Designing an antibody Fv against NblA

The target was the phycobilisome degradation protein NblA from Oscillatoriales: MEIQGDRLSTEQLVERILLSGEVSRIDREQLKLALLNDSITEKELVLIEQVLDRVRKGLLNIVDKNSI

The starting Fv, with its heavy chain (HC) and light chain (LC) each numbered sequentially: VH: EVQLVESGGGLVQPGGSLRLSCAASGFTISDYIMHWVRQAPGKGLEWVARIRPDWGLTRYADSVKGRFTISADTSKNTAYLQMNSLRAEDTAVYYCSREAPGGSDSLDVWGQGTLVTVSS VL: DIQMTQSPSSLSASVGDRVTITCRASQDTGNPVAWYQQKPGKAPKLLIYSDTTLQSGVPSRFSGSRSGTDFTLTISSLQPEDFATYYCQQKVLTRVTFGQGTKVEIK

This is the structural model for those sequences.
Amino acid sequence: MEIQGDRLSTEQLVERILLSGEVSRIDREQLKLALLNDSITEKELVLIEQVLDRVRKGLLNIVDKNSI
Amino acid sequence: EVQLVESGGGLVQPGGSLRLSCAASGFTISDYIMHWVRQAPGKGLEWVARIRPDWGLTRYADSVKGRFTISADTSKNTAYLQMNSLRAEDTAVYYCSREAPGGSDSLDVWGQGTLVTVSS
Amino acid sequence: DIQMTQSPSSLSASVGDRVTITCRASQDTGNPVAWYQQKPGKAPKLLIYSDTTLQSGVPSRFSGSRSGTDFTLTISSLQPEDFATYYCQQKVLTRVTFGQGTKVEIK
Repeated sequence: MEIQGDRLSTEQLVERILLSGEVSRIDREQLKLALLNDSITEKELVLIEQVLDRVRKGLLNIVDKNSI
Repeated sequence: EVQLVESGGGLVQPGGSLRLSCAASGFTISDYIMHWVRQAPGKGLEWVARIRPDWGLTRYADSVKGRFTISADTSKNTAYLQMNSLRAEDTAVYYCSREAPGGSDSLDVWGQGTLVTVSS
Repeated sequence: DIQMTQSPSSLSASVGDRVTITCRASQDTGNPVAWYQQKPGKAPKLLIYSDTTLQSGVPSRFSGSRSGTDFTLTISSLQPEDFATYYCQQKVLTRVTFGQGTKVEIK
């Protein structure tokens, strides 16, 4: 499943993950794509790290649901 | 048994380069956050850098940013610290360490260290 | 950046003494603190993680506590093998910070 991700900023993506408390496979793919961007900023790298740290701490629910 | 072994230290002139290696055994480094921590002679511990090998995500202390590069080769189960533009204040014992899993933020496994001396 | 300030910087004590080392964080982050022991010529060794939890193999005379931004390592009855330097550590965001260290000398 793919979404049009180039309109969602890294900050908006991280905020949604932190507010929902859930991180999906699509979310993780979008974060990986952001890391491949040569123009990624230090602020964006810190935001991605915060998500990954919360996953390690068990503070986010990993959701890898298929469609229905 | 879990072990980290550093190598690659030595004597180097200011402005020179060295690459340190941290070979891991008893665990898979791609499952962990790996760190470099240094200690100048007679001084305290100073964090240098860390890497998430599975994501390639790196972080550096301000004192080394732009000069040092942390990396990992998961096929060799080894982390590296490439040190460029070395200065006298980089003289230290360099330890690699593993961050414990979970949320403790602690460094539960340490190597014995490798000495880097930067001197004219 | 968050700073971790240890006190005292050094101390001398006799075998059997109760020793207390304090680490203060410059801000209240809620993040866990770890404590390390380092003997001369050796790598640091994890003693305590998550403020109060003893690492496996660490003697029960060691304990840790937290009160706000103040963190304490206590050795209830100092032993000769406890001659060492002790460090506190916290990670905030993506950066790791150590205290300056406390050298414990056996009188």

All structures and binding outcomes described here were predicted by computer rather than measured.

1. The first step applied HC p.Arg59His/p.Asp105Gln to the starting design, which served as the reference. HC Arg59, in CDR-H2, had only grazed the target's Glu42, Leu45 and Val46, while HC Asp105, in CDR-H3, formed a salt bridge with target Lys57. The pair probably impaired binding, according to the prediction. The variant could not be placed reliably on the target. Both mutations removed a charge that complemented nearby target residues, so either could have been responsible.

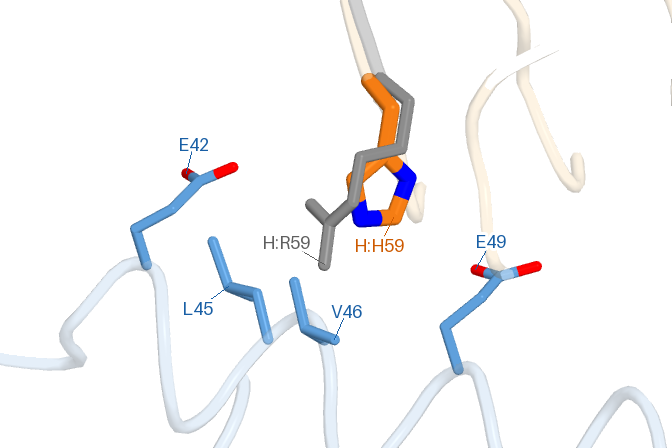
HC p.Arg59His near target Glu42, Leu45, Val46 and Glu49, with the old side chain in gray, the new one in orange and target residues in blue. Throughout, dashed lines are the polar contacts of just the one model drawn; the discussion ignores those that don't recur across predictions.

2. HC p.Gly102Asp added an acid to CDR-H3, where the glycine had brushed against target Arg56. Predicted binding was about the same, so the reference stayed. The aspartate only skimmed target Lys57. Target Arg56 gained a hydrogen bond to the backbone of HC Asp31 but lost its contacts with HC Ile33 and Ala100, and LC Lys91 lost its salt bridge to target Asp53. The interface seemed to have rearranged without net benefit.

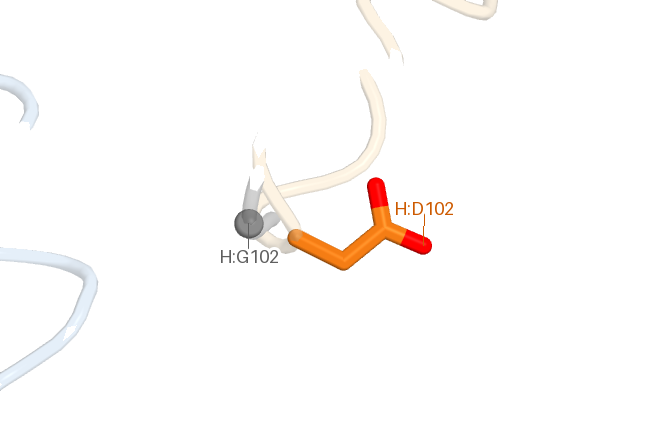
HC p.Gly102Asp, with no target residue close enough to be drawn.

3. The HC p.Asp105Ile variant was built from the reference, replacing the salt-bridge partner of target Lys57 with a branched hydrocarbon. It was predicted to be the weaker binder. No dependable pose emerged. With only one mutation in play, this suggested that an acid suited the spot beside the lysine better than a hydrophobic side chain did.

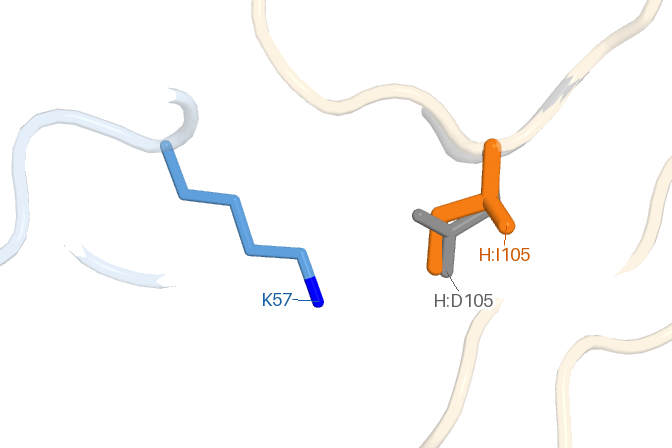
HC p.Asp105Ile beside target Lys57.

4. Next came HC p.Trp55Met/p.Glu99Gln. HC Trp55, in CDR-H2, had rested against target Leu31, Lys32, Leu35 and Leu52, and HC Glu99, in CDR-H3, had marginal contact with target Arg56. These mutations probably weakened binding in the model, which gave no convincing complex. A slender methionine may cover a leucine-rich patch less well than a broad indole ring, but the loss of an acid near the arginine could also have mattered.

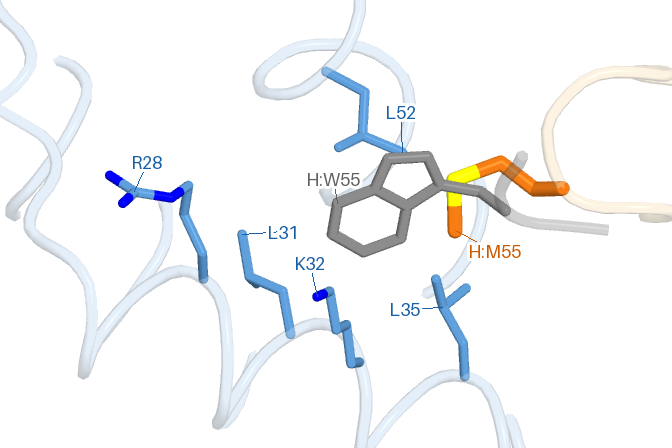
HC p.Trp55Met with target Arg28, Leu31, Lys32, Leu35 and Leu52.

5. HC p.Tyr32Arg/p.Gly102Ser changed a CDR-H1 tyrosine that had no lasting target contact, along with the glycine that brushed target Arg56. Computed binding afterward was weaker. The variant's position on the target was uncertain, and the old contacts were too sparse to explain the decline.

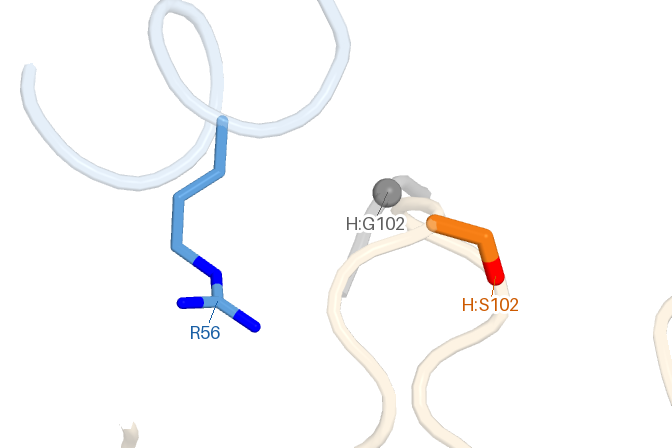
HC p.Gly102Ser near target Arg56.

6. HC p.Arg52Glu reversed a charge in CDR-H2. The arginine had lain against target Glu49 and Leu52 and formed salt bridges with Glu49 and Asp53, but it also sat close to the like-charged target Arg56. Of the variant and the reference, the variant was the weaker predicted binder. It had no trustworthy pose. Glutamate presumably gave up the arginine's interactions without settling into a good replacement.

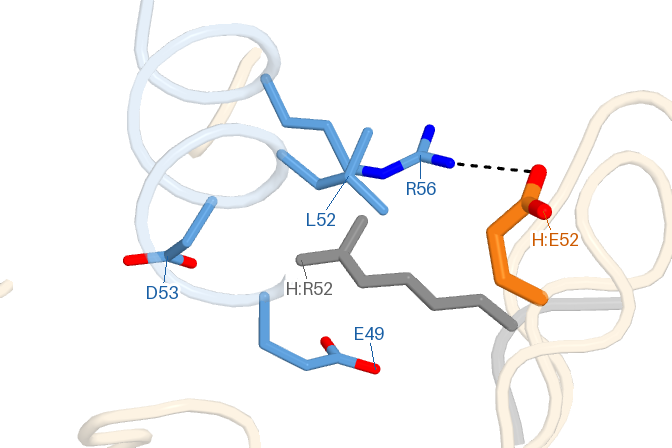
HC p.Arg52Glu among target Glu49, Leu52, Asp53 and Arg56.

7. HC p.Arg52Glu/p.Gly102Trp combined the same reversal, at the residue bridging target Glu49 and Asp53, with a bulky ring in place of the glycine near target Arg56. The model indicated that this probably impaired binding. Again the complex was poorly defined. The glutamate had been unfavorable alone, and the tryptophan did not rescue it.

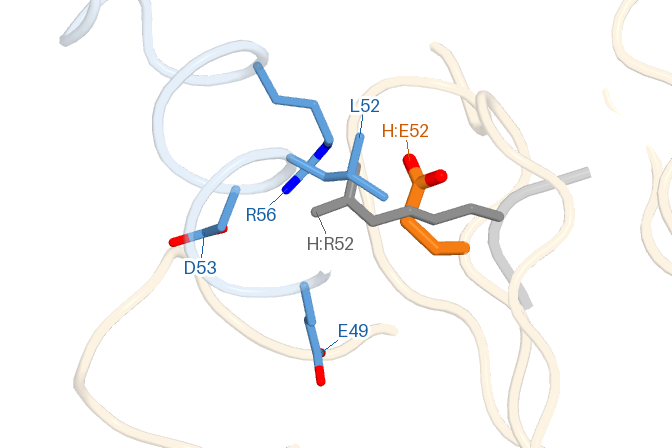
HC p.Arg52Glu with target Glu49, Leu52, Asp53 and Arg56.

8. HC p.Ser30Asp/p.Arg52Asp placed aspartates in CDR-H1 and CDR-H2. The serine had made no steady target contact, while the arginine paired with target Glu49 and Asp53 and lay near Arg56. Predicted binding was stronger, and this variant became the reference. HC Asp52 formed a salt bridge with target Arg56, turning a repulsion into an attraction, while HC Asp30 stayed out of contact. There were apparent costs: HC Ala100 lost its backbone hydrogen bond to target Arg56, HC Arg50 and LC Lys91 now sat near that arginine, and HC Asp105 sat near target Asp53. Since glutamate had fared poorly at HC position 52, charge alone was not the explanation. The shorter aspartate may have fitted better, though a contribution from HC Asp30 could not be excluded.

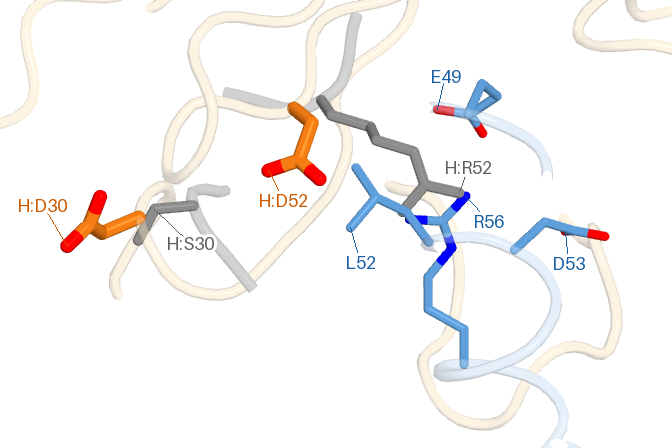
HC p.Ser30Asp/p.Arg52Asp, with target Glu49, Leu52, Asp53 and Arg56.

9. The HC p.Pro53Val/p.Thr58Ile variant altered two CDR-H2 residues, neither of which had consistently touched the target. It was the stronger binder in the prediction and took over as the reference. The new side chains made no steady contact either, but neighboring HC Asp54 gained a salt bridge to target Lys32. One or both mutations may have adjusted the loop so that an existing acid could reach a partner.

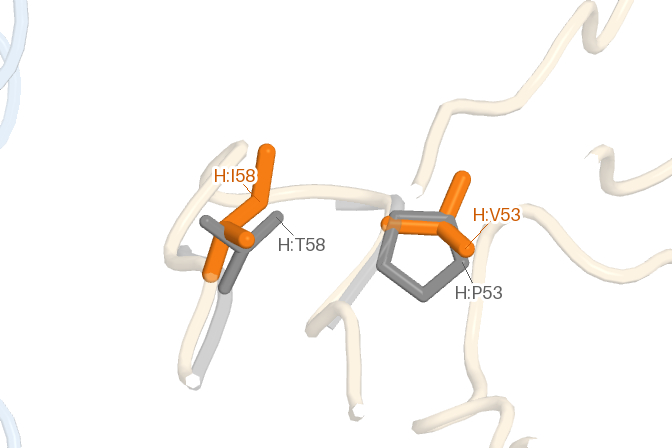
HC p.Pro53Val/p.Thr58Ile, with no target residue near enough to show.

10. HC p.Ser104Thr/p.Asp105Ser changed adjacent residues in CDR-H3. HC Ser104 had no regular target contact, and HC Asp105 paired with target Lys57 while lying near Asp53. The combination probably reduced binding, as computed. Neither new residue engaged the target. HC Gly103 lost its backbone hydrogen bond to target Lys57, and HC Arg50 lost its salt bridge to target Glu49. Backbone hydrogen bonds gained by HC Asp31 and Asp54, and new packing of HC Leu57 on target Leu52, evidently did not compensate. Removal of the acid was the likelier cause, as step 3 suggested.

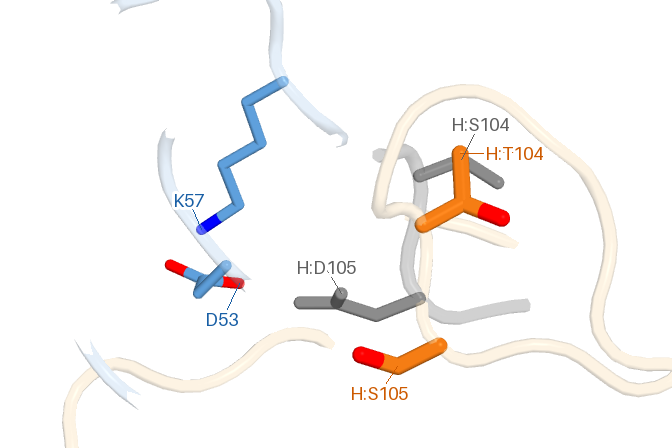
HC p.Ser104Thr/p.Asp105Ser, with target Asp53 and Lys57.

11. HC p.Ile33Phe and LC p.Leu93Gly were made together. The CDR-H1 isoleucine had packed against target Arg56, and the CDR-L3 leucine against target Val46. Modelled binding was far weaker, and no reliable pose was found. Phenylalanine may have crowded the arginine, while glycine removed a hydrophobic side chain and could have loosened its loop. Their effects could not be separated.

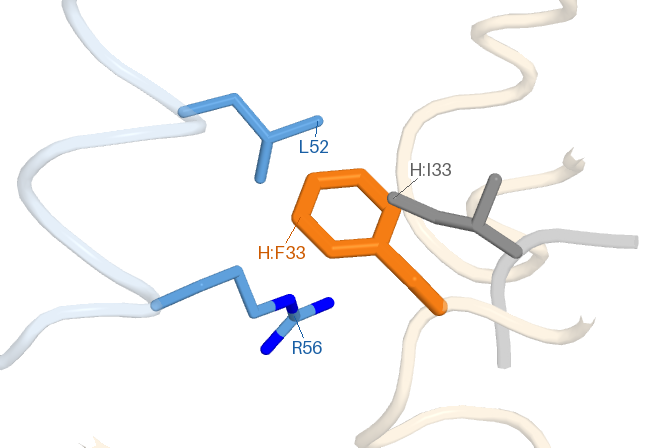
HC p.Ile33Phe near target Leu52 and Arg56.

12. Another variant carried HC p.Asp52Arg and LC p.Arg95Pro. The aspartate had formed the salt bridge to target Arg56, while the CDR-L3 arginine had no steady target contact. This was predicted to be a weaker binder than the reference. The restored HC Arg52 paired with target Glu49 and packed on Leu52, but again lay close to Arg56, and LC Pro95 made no lasting contact. HC Glu99 and Ala100 picked up interactions with target Arg56, while the HC Asp54 bridge to target Lys32 and the HC Gly103 bond to target Lys57 disappeared. This fitted a preference for aspartate at HC position 52, although the proline could also have distorted its loop.

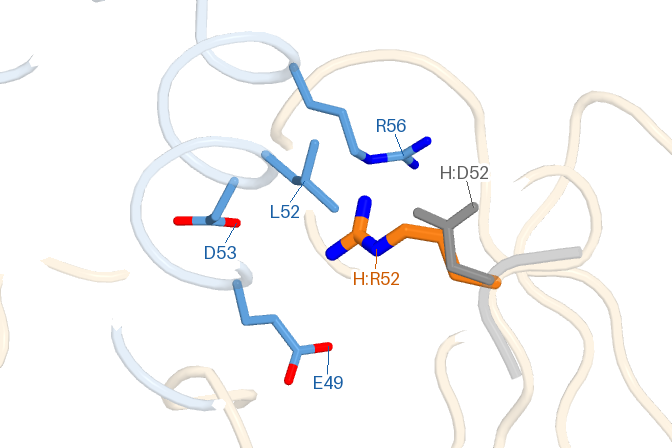
HC p.Asp52Arg among target Glu49, Leu52, Asp53 and Arg56.

13. HC p.Ser104Thr alone added a methyl group to a residue with no regular target contact. It probably made little difference to predicted binding and was not kept. The threonine also stayed clear of the target, and LC Pro32 lost its packing against target Lys57. This pointed further to HC p.Asp105Ser as the source of the decline in step 10.

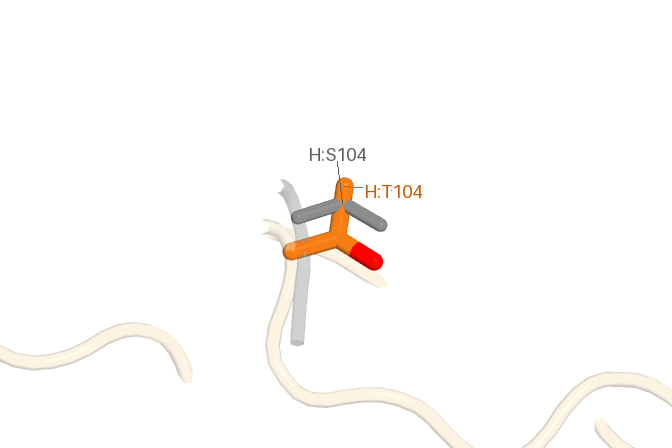
HC p.Ser104Thr, with no target residue within drawing range.

14. HC p.Leu57Met/p.Asp105Glu preserved the chemical class of both residues. The CDR-H2 leucine had packed against target Leu35, Ile48 and Glu49, and the aspartate had bridged to target Lys57 near Asp53. Computed binding was about the same, leaving the reference in place. HC Met57 lay against target Leu35, Leu45, Glu49 and Leu52. HC Glu105 remained near target Asp53 but lost the salt bridge, and HC Asp54 switched from target Lys32 to Arg28. The bridge to target Lys57 was thus dispensable here, perhaps because the negative charge remained or because the methionine's packing offset the loss.

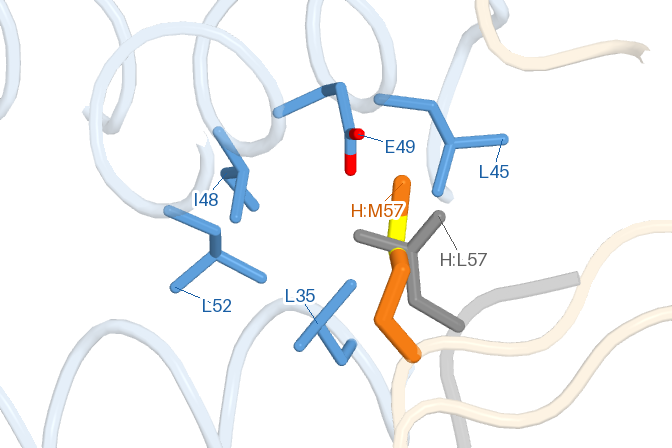
HC p.Leu57Met with target Leu35, Leu45, Ile48, Glu49 and Leu52.

15. The HC p.Asp52Gln/p.Asp105Trp variant replaced the acids that paired with target Arg56 and Lys57, respectively. It was by far the weaker binder in the prediction, with no credible pose. Neutralizing both partners of this basic pair was a plausible cause, and the bulk of tryptophan may have added to it.

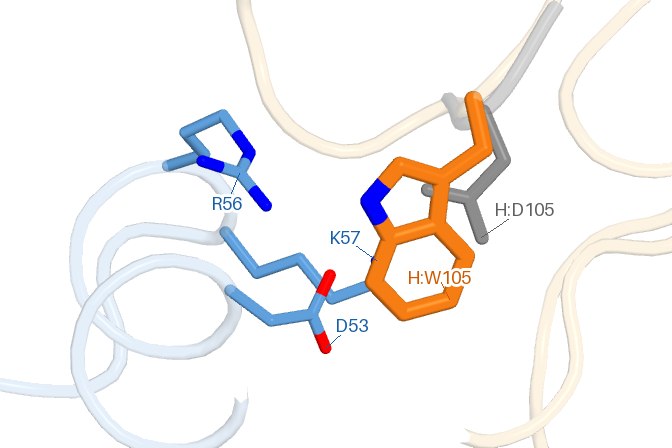
HC p.Asp105Trp near target Asp53, Arg56 and Lys57.

16. LC p.Arg95Ser put a small, neutral residue in place of the CDR-L3 arginine that had no steady target contact. The mutation probably improved binding, by the model's estimate, and was kept. The serine did not engage the target either, but its surroundings shifted. HC Arg59 gained a salt bridge to target Glu49, LC Leu93 gained packing on target Glu49 and Asp53, and HC Arg50 was no longer close to target Arg56. LC Thr94 lost its contact with target Glu49. Removing a long, charged side chain may have let the neighboring loops settle more favorably.

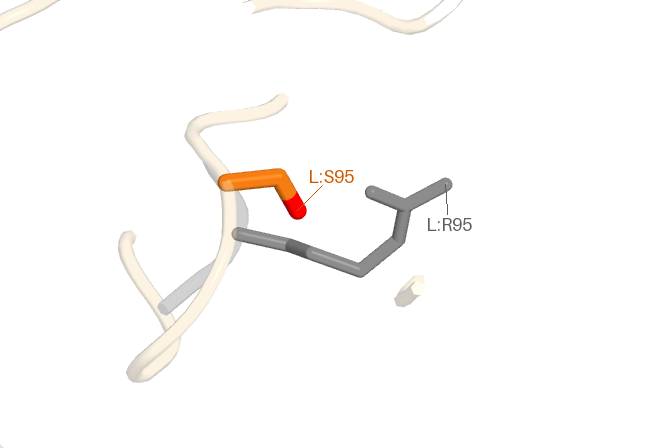
LC p.Arg95Ser, with no target residue close enough to appear.

The best design overall carried HC p.Ser30Asp/p.Arg52Asp/p.Pro53Val/p.Thr58Ile and LC p.Arg95Ser. It was predicted to bind far better than the starting Fv, with a confidently modelled interface.

Its sequence was: VH: EVQLVESGGGLVQPGGSLRLSCAASGFTIDDYIMHWVRQAPGKGLEWVARIDVDWGLIRYADSVKGRFTISADTSKNTAYLQMNSLRAEDTAVYYCSREAPGGSDSLDVWGQGTLVTVSS VL: DIQMTQSPSSLSASVGDRVTITCRASQDTGNPVAWYQQKPGKAPKLLIYSDTTLQSGVPSRFSGSRSGTDFTLTISSLQPEDFATYYCQQKVLTSVTFGQGTKVEIK

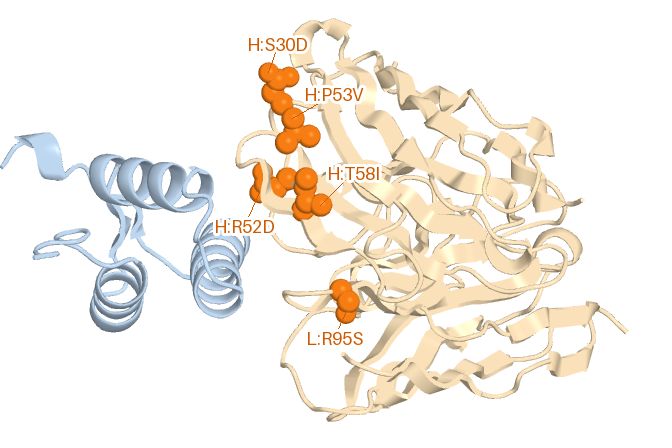
The final complex, with the target in pale blue, the binder in pale orange and side chains that differ from the start as orange spheres.

For this helical face of NblA, the predictions favored charges matched to each patch. On the basic side, aspartates at HC positions 52, 54 and 105 met target Arg56, Lys32 and Lys57, respectively, supported by HC Ile33 against Arg56 and the HC Gly103 backbone bonding to Arg56 and Lys57. On the acidic side, HC Arg50 and Arg59 met target Glu49, with HC Arg59 also reaching Glu42. Large hydrophobic side chains supplied packing: HC Trp55 over target Leu31, Leu35 and Leu52, HC Leu57 beside it, and LC Leu93 along target Glu49, Gln50 and Asp53.

The predictions also favored changes just outside the contact surface, namely HC Val53 with Ile58, and serine at LC position 95. They argued against glutamate at HC position 52 and uncharged residues at HC position 105. More tentatively, because these mutations came in pairs, they argued against arginine or glutamine at HC position 52, enlarging HC Ile33, and shrinking HC Trp55 or LC Leu93.